# Side-chain replacements in a minibinder for a cyanobacterial flavodoxin-like protein

Target, a flavodoxin-like fold domain-containing protein from Cyanophyceae: MSQILHIDSSYSGSNSASRLLSVKFINAWKERHPEDLIIYRDLAKQPVQYINSTWVKAMDLLPEEYNPLQQEAMKESEMVLEEFLSVDRYVFAVPMYGFNVPAVFKAYIEHLIRPGRTYTIDETGLHGLVKEGKKMLVITSRGADYSPNSQKS

Starting binder, 67 residues: MSRPTPAERARLLALLQRVLGSDEPDEVDDDDPEVASYGPVTIYVFDLGGDNDDVDRIDRRLEELAA

This is the structural model for those sequences.
Amino acid sequence: MSQILHIDSSYSGSNSASRLLSVKFINAWKERHPEDLIIYRDLAKQPVQYINSTWVKAMDLLPEEYNPLQQEAMKESEMVLEEFLSVDRYVFAVPMYGFNVPAVFKAYIEHLIRPGRTYTIDETGLHGLVKEGKKMLVITSRGADYSPNSQKS
Amino acid sequence: MSRPTPAERARLLALLQRVLGSDEPDEVDDDDPEVASYGPVTIYVFDLGGDNDDVDRIDRRLEELAA
């Protein structure tokens, strides 16, 4: 039994190509692996809080040093990080808007850029700390700029 | 619909690299450039395009993700 984190970041709801394909993929996965648990998060419907100055200041402190505002800011951030770290596989649906990833997806990822938790830096460079053997499927599309009549630039 | 441009894909991958603690992919599959390893995580990218309706790509990704 494994756990899969399914992230949808489309603003278009049911009409998003990346959302529809990710749902098709997840349904096919459940047919083949009925014992696996799917954890679903729709970042457009329930976006995470943006990191802010309270969050940034808390990163310099031990949790026992947090004031009440820092405790609240770090609560959601820690839940997001623990969810990301806890699963075996990822299926991310990431449509492109305005030549970039959705803002809600970037906000989610910023909670995951965590020194000592997801990466570390030493004299030899940058090193990942995420558990070995994890696999991630990323499904991308051109969202808001897509047109049936568009020509390649 | 059309596939994301190489620049759009690169921006997505750069963001994931920051999470995974890797500046460049450790390994790229010569037979499938949409597969790369970033530190301890293997990433498969499934771009959507106008003619990109290959059912075999879905089945392949299911097998690769399950492995």

The binder's second strand pairs with the target strand running from K135 to T140. Its first helix lies against a hydrophobic surface that includes target M96, V101, F105 and I109, while its second helix meets target L21, F25, W29 and R32. All structures and outcomes here reflect how a prediction model sees the interface, and none was measured in a lab.

Each design is made from, and compared with, the best design so far. Replacements are always in the binder.

## The two helices and the approach to the pairing strand

The first design combines R to K at position 11 with P to K at position 40, and is predicted to be neutral. In the first helix, K11 keeps arginine's hydrogen bond to the backbone of target F99. In the loop before the pairing strand, K40 loses target V130 but retains its other contacts.

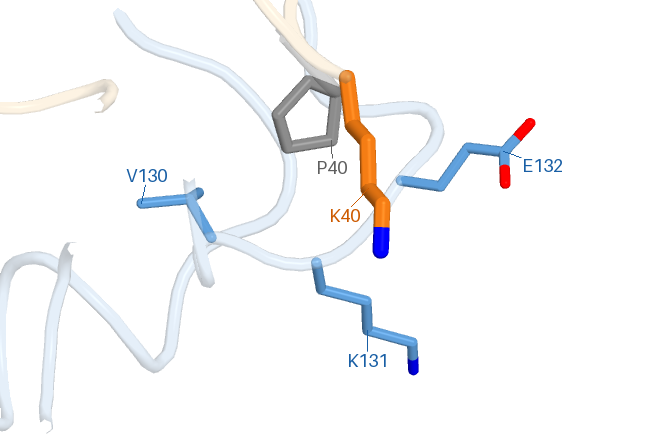
P to K at position 40 beside target V130, K131 and E132, with the old side chain gray, the new one orange and target residues blue. Throughout, dashed lines are the polar contacts of just the one model drawn; the text follows the consensus of the predictions, so the two can differ.

With L to Q at position 12 and L to F at position 65, the binder is predicted to bind far worse. The model cannot place it reliably. Binder L12 had sat among target M96, V101, F105 and V138, a greasy setting that probably suits a polar amide poorly. Binder L65 had touched target F25 and W29, and either replacement could be responsible.

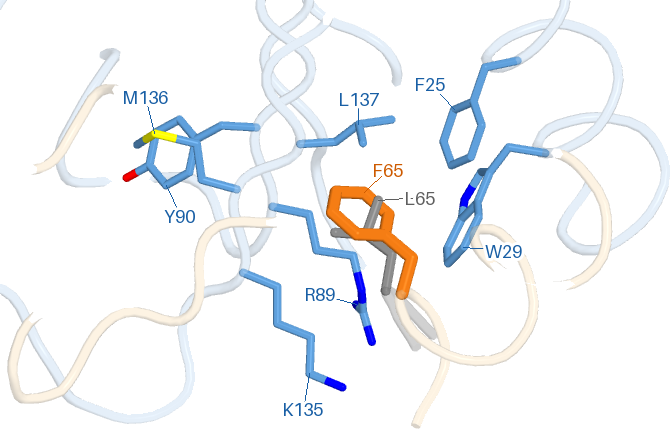
L to F at position 65, with target F25, W29, R89 and L137 among its neighbors.

S to R at position 2 plus L to A at position 65 is predicted to be deleterious. Again the binding mode is uncertain. Arginine puts a positive charge where serine hydrogen-bonded to target R142, and alanine removes most of a hydrophobic side chain, so both are plausible causes.

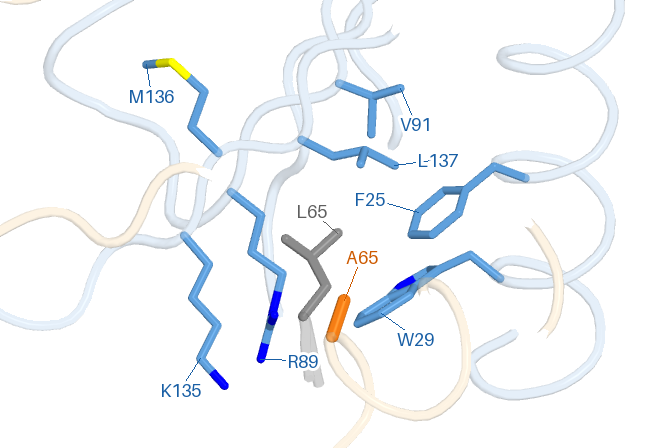
L to A at position 65 near target F25, W29, R89 and L137.

Y to I at position 38 is predicted to be beneficial, and it is carried forward. Neither side chain, in the binder's first strand, makes steady contact with the target. Elsewhere, binder D23 gains target L126 and binder L12 loses target V94. The effect may be indirect, through the binder's own fold, but the contacts do not explain it.

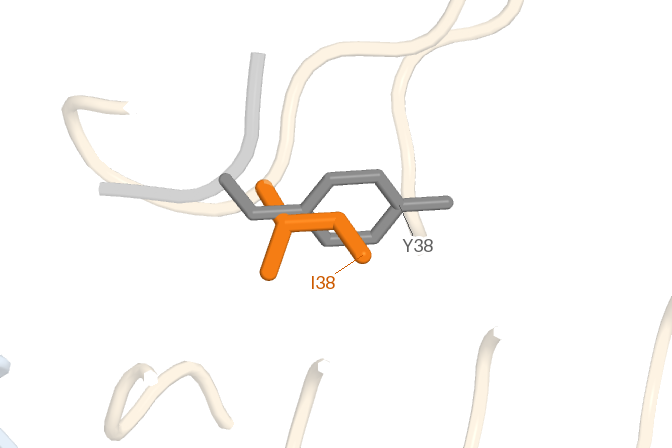
Y to I at position 38, with no target residue close enough to draw.

## The central strand and the contacts flanking it

A design with L to Y at position 12, T to D at position 42 and I to A at position 43 is predicted to bind far worse. No dependable complex emerges. Tyrosine may crowd the hydrophobic site, aspartate is a poor strand former at a position that pairs with target K134 and M136, and alanine shortens the side chain touching target M136. Their effects cannot be separated.

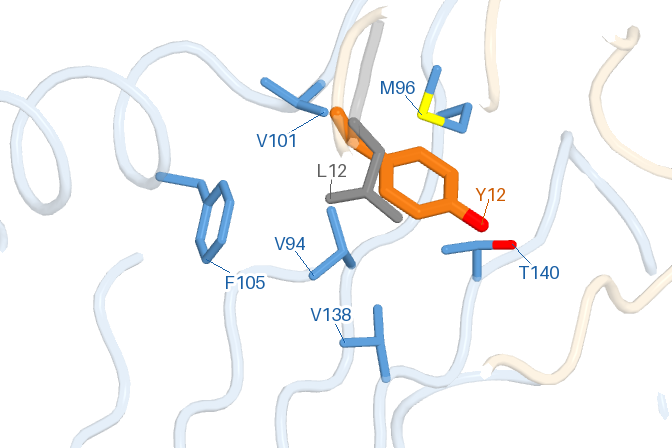
L to Y at position 12 amid target V94, M96, V101, F105, V138 and T140.

P to Q at position 4 together with A to I at position 66 is predicted to leave binding about the same. Near the end of the second helix, I66 extends alanine's contact with target W29 to F25, A28 and R32. Binder Q4, however, only grazes target M96, T140 and R142, against which proline had rested. A gain and a loss may be cancelling.

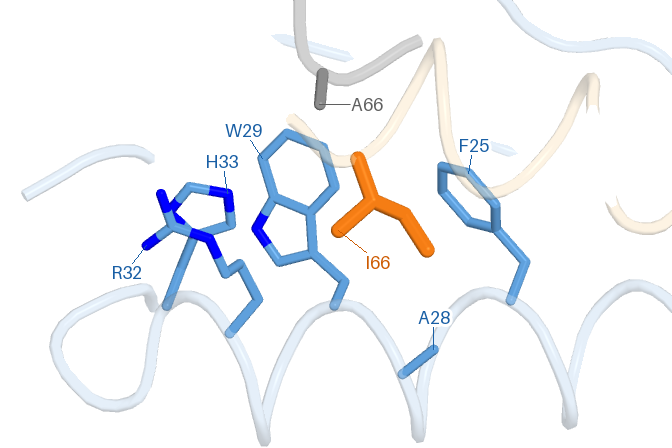
A to I at position 66 near target F25, A28, W29, R32 and H33, with the old binder laid onto the new pose.

Next come L to M at position 16, I to E at position 43 and D to Q at position 47, a combination predicted to be strongly deleterious. The model finds no convincing placement. Binder L16 and I43 had both touched target M136, and binder D47 had hydrogen-bonded to target T140. A charge beside the hydrophobic methionine is a reasonable suspect, though it is not tested alone.

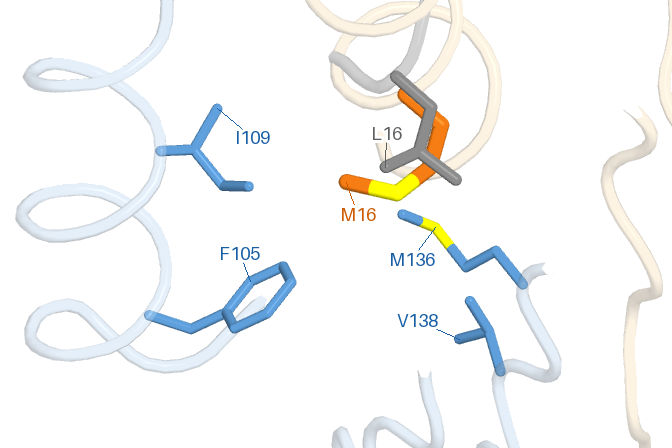
L to M at position 16 beside target F105, I109, M136 and V138.

For E to R at position 8 with D to E at position 51, the predicted effect is neutral. Binder E8, in the first helix, had touched target M96 and F99 and formed a salt bridge with R142. Arginine brings a like charge near target R142 but still reaches M96, which suggests the salt bridge is dispensable here. Loop position 51 has no steady contact either way.

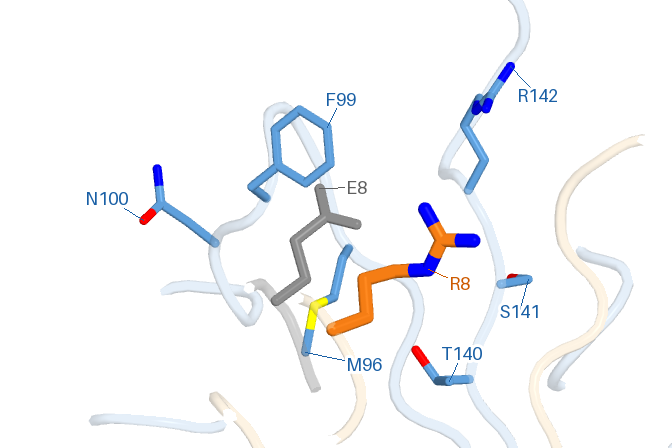
E to R at position 8 near target M96, F99 and R142.

L to I at position 12 and E to D at position 64 are together predicted to make little difference. Isoleucine keeps target V138 and trades M96 and V101 for T140, so a hydrophobic residue of the same size seems acceptable. In the second helix, D64 loses a backbone hydrogen bond to target K135 at no evident net cost.

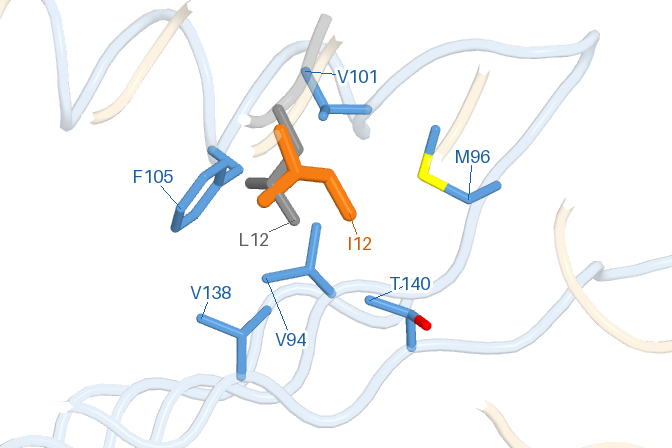
L to I at position 12 among target M96, V101, V138 and T140.

Pairing S to R at position 2 with Y to I at position 44 gives a design predicted to bind worse. Binder R2 sits against the like-charged target R142. Binder I44 preserves the backbone pairing with target M136 and V138 and still touches L137, but loses tyrosine's contact with K135. Both designs containing R2 fare worse, which is consistent with repulsion, although each has another replacement.

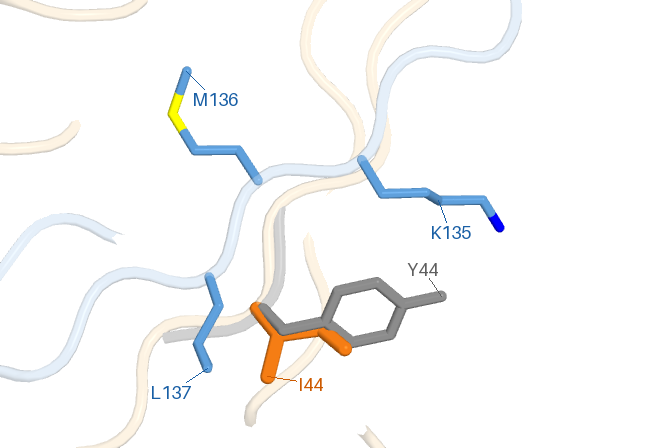
Y to I at position 44 alongside target K135, M136 and L137.

## The loop at position 40 and the second helix

P to S at position 40 with D to E at position 59 is predicted to bind better, and both replacements join I38 in the best design so far. Serine keeps target E132 and loses K131. The longer E59 exchanges a salt bridge with target R32 for one with K24 and also touches L21, while binder L62 gains target L137 and I139. The second helix may be seated better, but neither replacement can take sole credit.

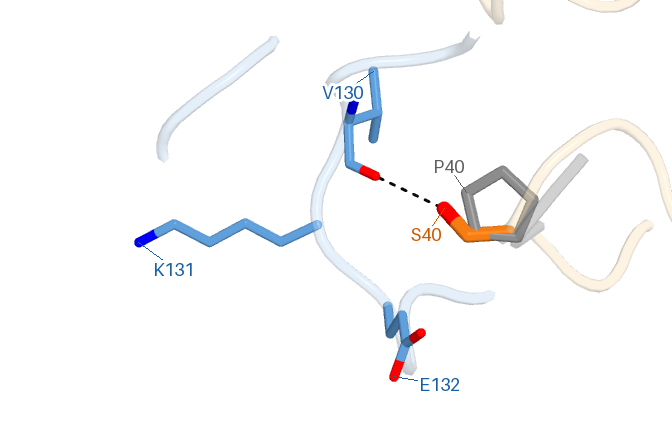
P to S at position 40 next to target V130, K131 and E132.

A to Q at position 67 is predicted to be neutral. This terminal residue goes from brushing target R32 and H33 to resting on R32, with a backbone hydrogen bond to H33. Contacts at a mobile chain end may be worth little.

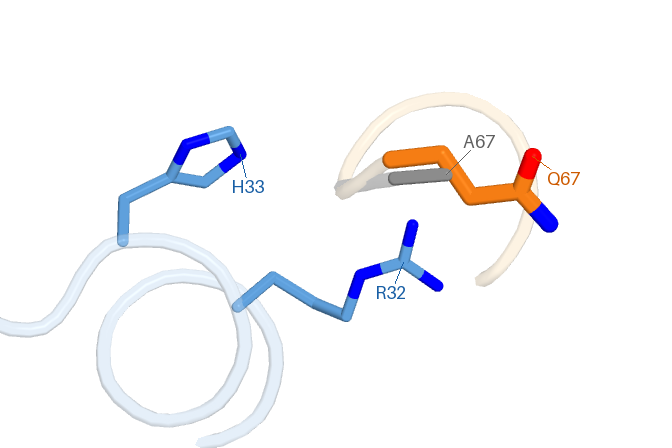
A to Q at position 67 beside target R32 and H33.

Predicted binding also holds steady with S to G at position 40. Glycine gives up the contact with target E132 and makes a backbone hydrogen bond to target G133. The serine side chain therefore seems unnecessary.

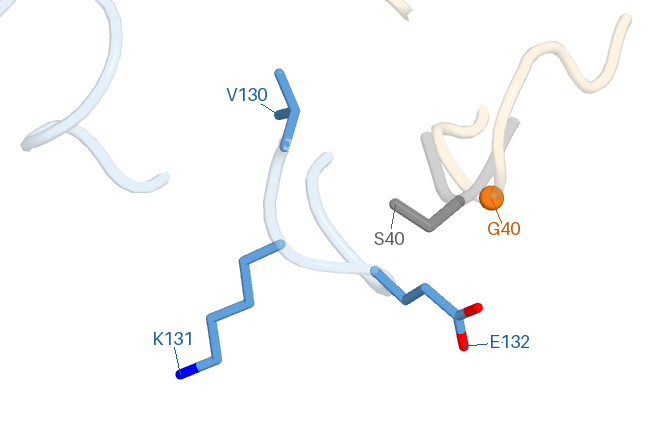
S to G at position 40 near target V130, K131 and E132.

## The N-terminal region and the helix faces

E to D at position 8 is predicted to be deleterious. The shorter aspartate only skims target M96 and F99 and loses the salt bridge to R142, while binder S2 and P4 also lose contacts. Since the design with arginine here was tolerated, reaching target M96 probably matters more than carrying a negative charge.

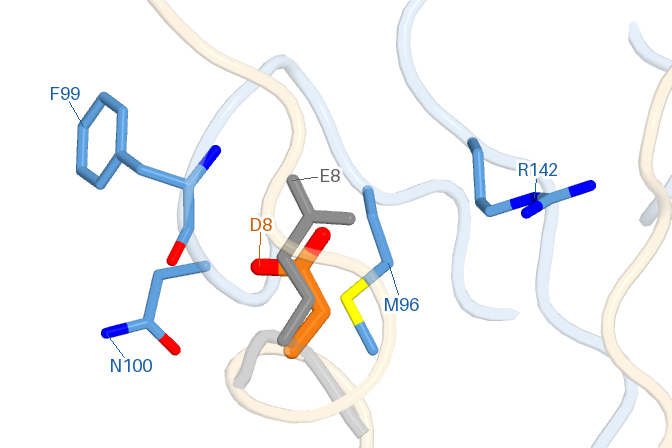
E to D at position 8 with target M96, F99, N100 and R142.

S to P at position 2 plus V to M at position 45 is predicted to bind about as well as the best design so far. Proline rests against target R142 in place of serine's hydrogen bond, without adding a like charge. In the pairing strand, M45 makes fuller contact with target V138, to no apparent net benefit.

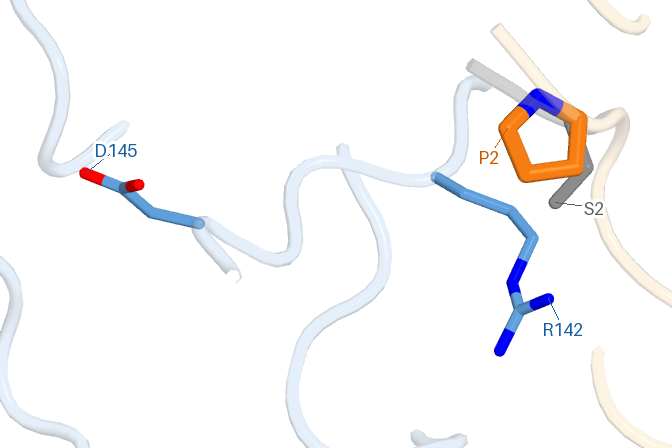
S to P at position 2 near target R142 and D145.

The combination of V to A at position 19, A to V at position 36 and V to L at position 55 is predicted to be beneficial, and all three are kept. Binder A19 still touches target I109 and L112 but loses F84 and a backbone hydrogen bond to T118. Binder L20 picks up target F84 and binder L15 gains target F105, so the first helix may settle differently around the smaller residue. Binder V36 has no steady target contact and L55 only grazes target L21, leaving the source of the gain unclear.

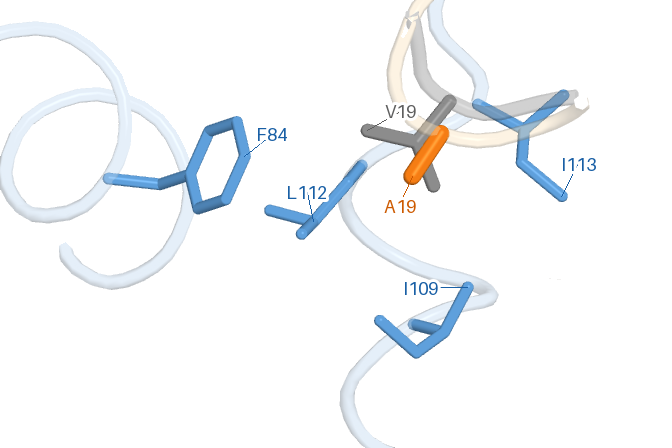
V to A at position 19 facing target F84, I109, L112 and I113.

On its own, L to F at position 65 is predicted to bind worse. Leucine by now only brushes target F25 and W29, whereas phenylalanine lies against both and reaches R89, V91 and K135 through L137. However, binder E59 loses target L21 and K24, and binder L12 loses target F105. The ring may gain its contacts by shifting the binder away from more useful ones.

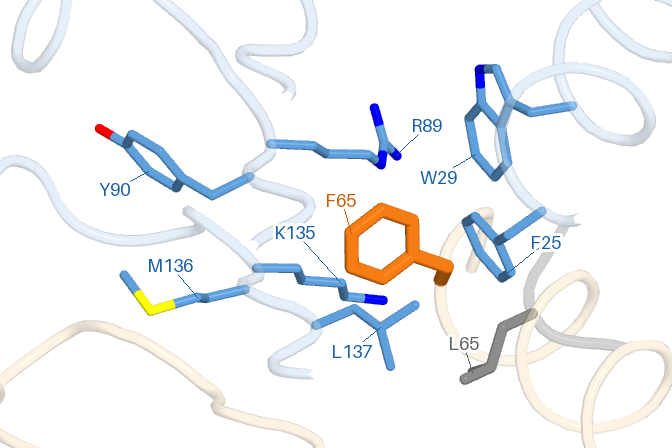
L to F at position 65 surrounded by target F25, W29, R89, K135, M136 and L137.

## What this target wants from a binder

The best design overall carries A19, V36, I38, S40, L55 and E59, and is predicted to bind far better than the start, with a confidently modelled interface.

Its sequence: MSRPTPAERARLLALLQRALGSDEPDEVDDDDPEVVSIGSVTIYVFDLGGDNDDLDRIERRLEELAA

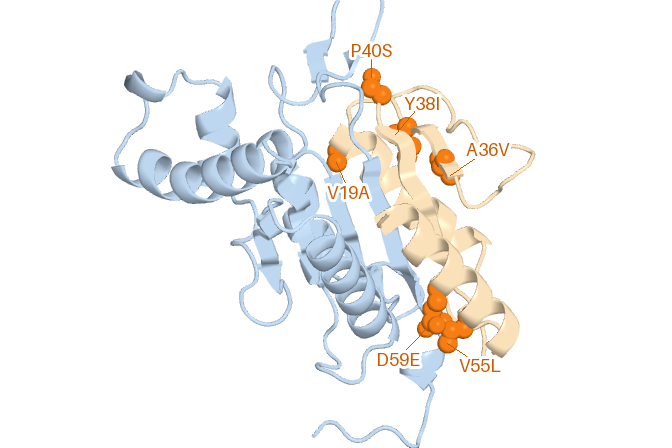
The whole final complex, with the target pale blue, the binder pale orange and side chains that differ from the start as orange spheres.

The predictions favor a binder strand whose positions 42, 44 and 46 pair through the backbone with target K134 to T140, with hydrophobic I43 against target M136 and L48 just beyond the strand. On the first helix, they favor leucine or isoleucine at 12, supported by L15, L16 and L20, with room for alanine at 19. Position 8 appears to need enough length to reach target M96. On the second helix, the favored arrangement has E59 near target K24 and L62 against target L21, F25 and L137. Positions 40 and 67 look permissive.

The predictions argue against aspartate at 8 and phenylalanine at 65, each deleterious alone. With less certainty, because they appear only in combinations, they also disfavor arginine at 2, glutamine or tyrosine at 12, and alanine or glutamate at 43. Extra contacts do not reliably improve predicted binding, while a position away from the interface, such as 38, can.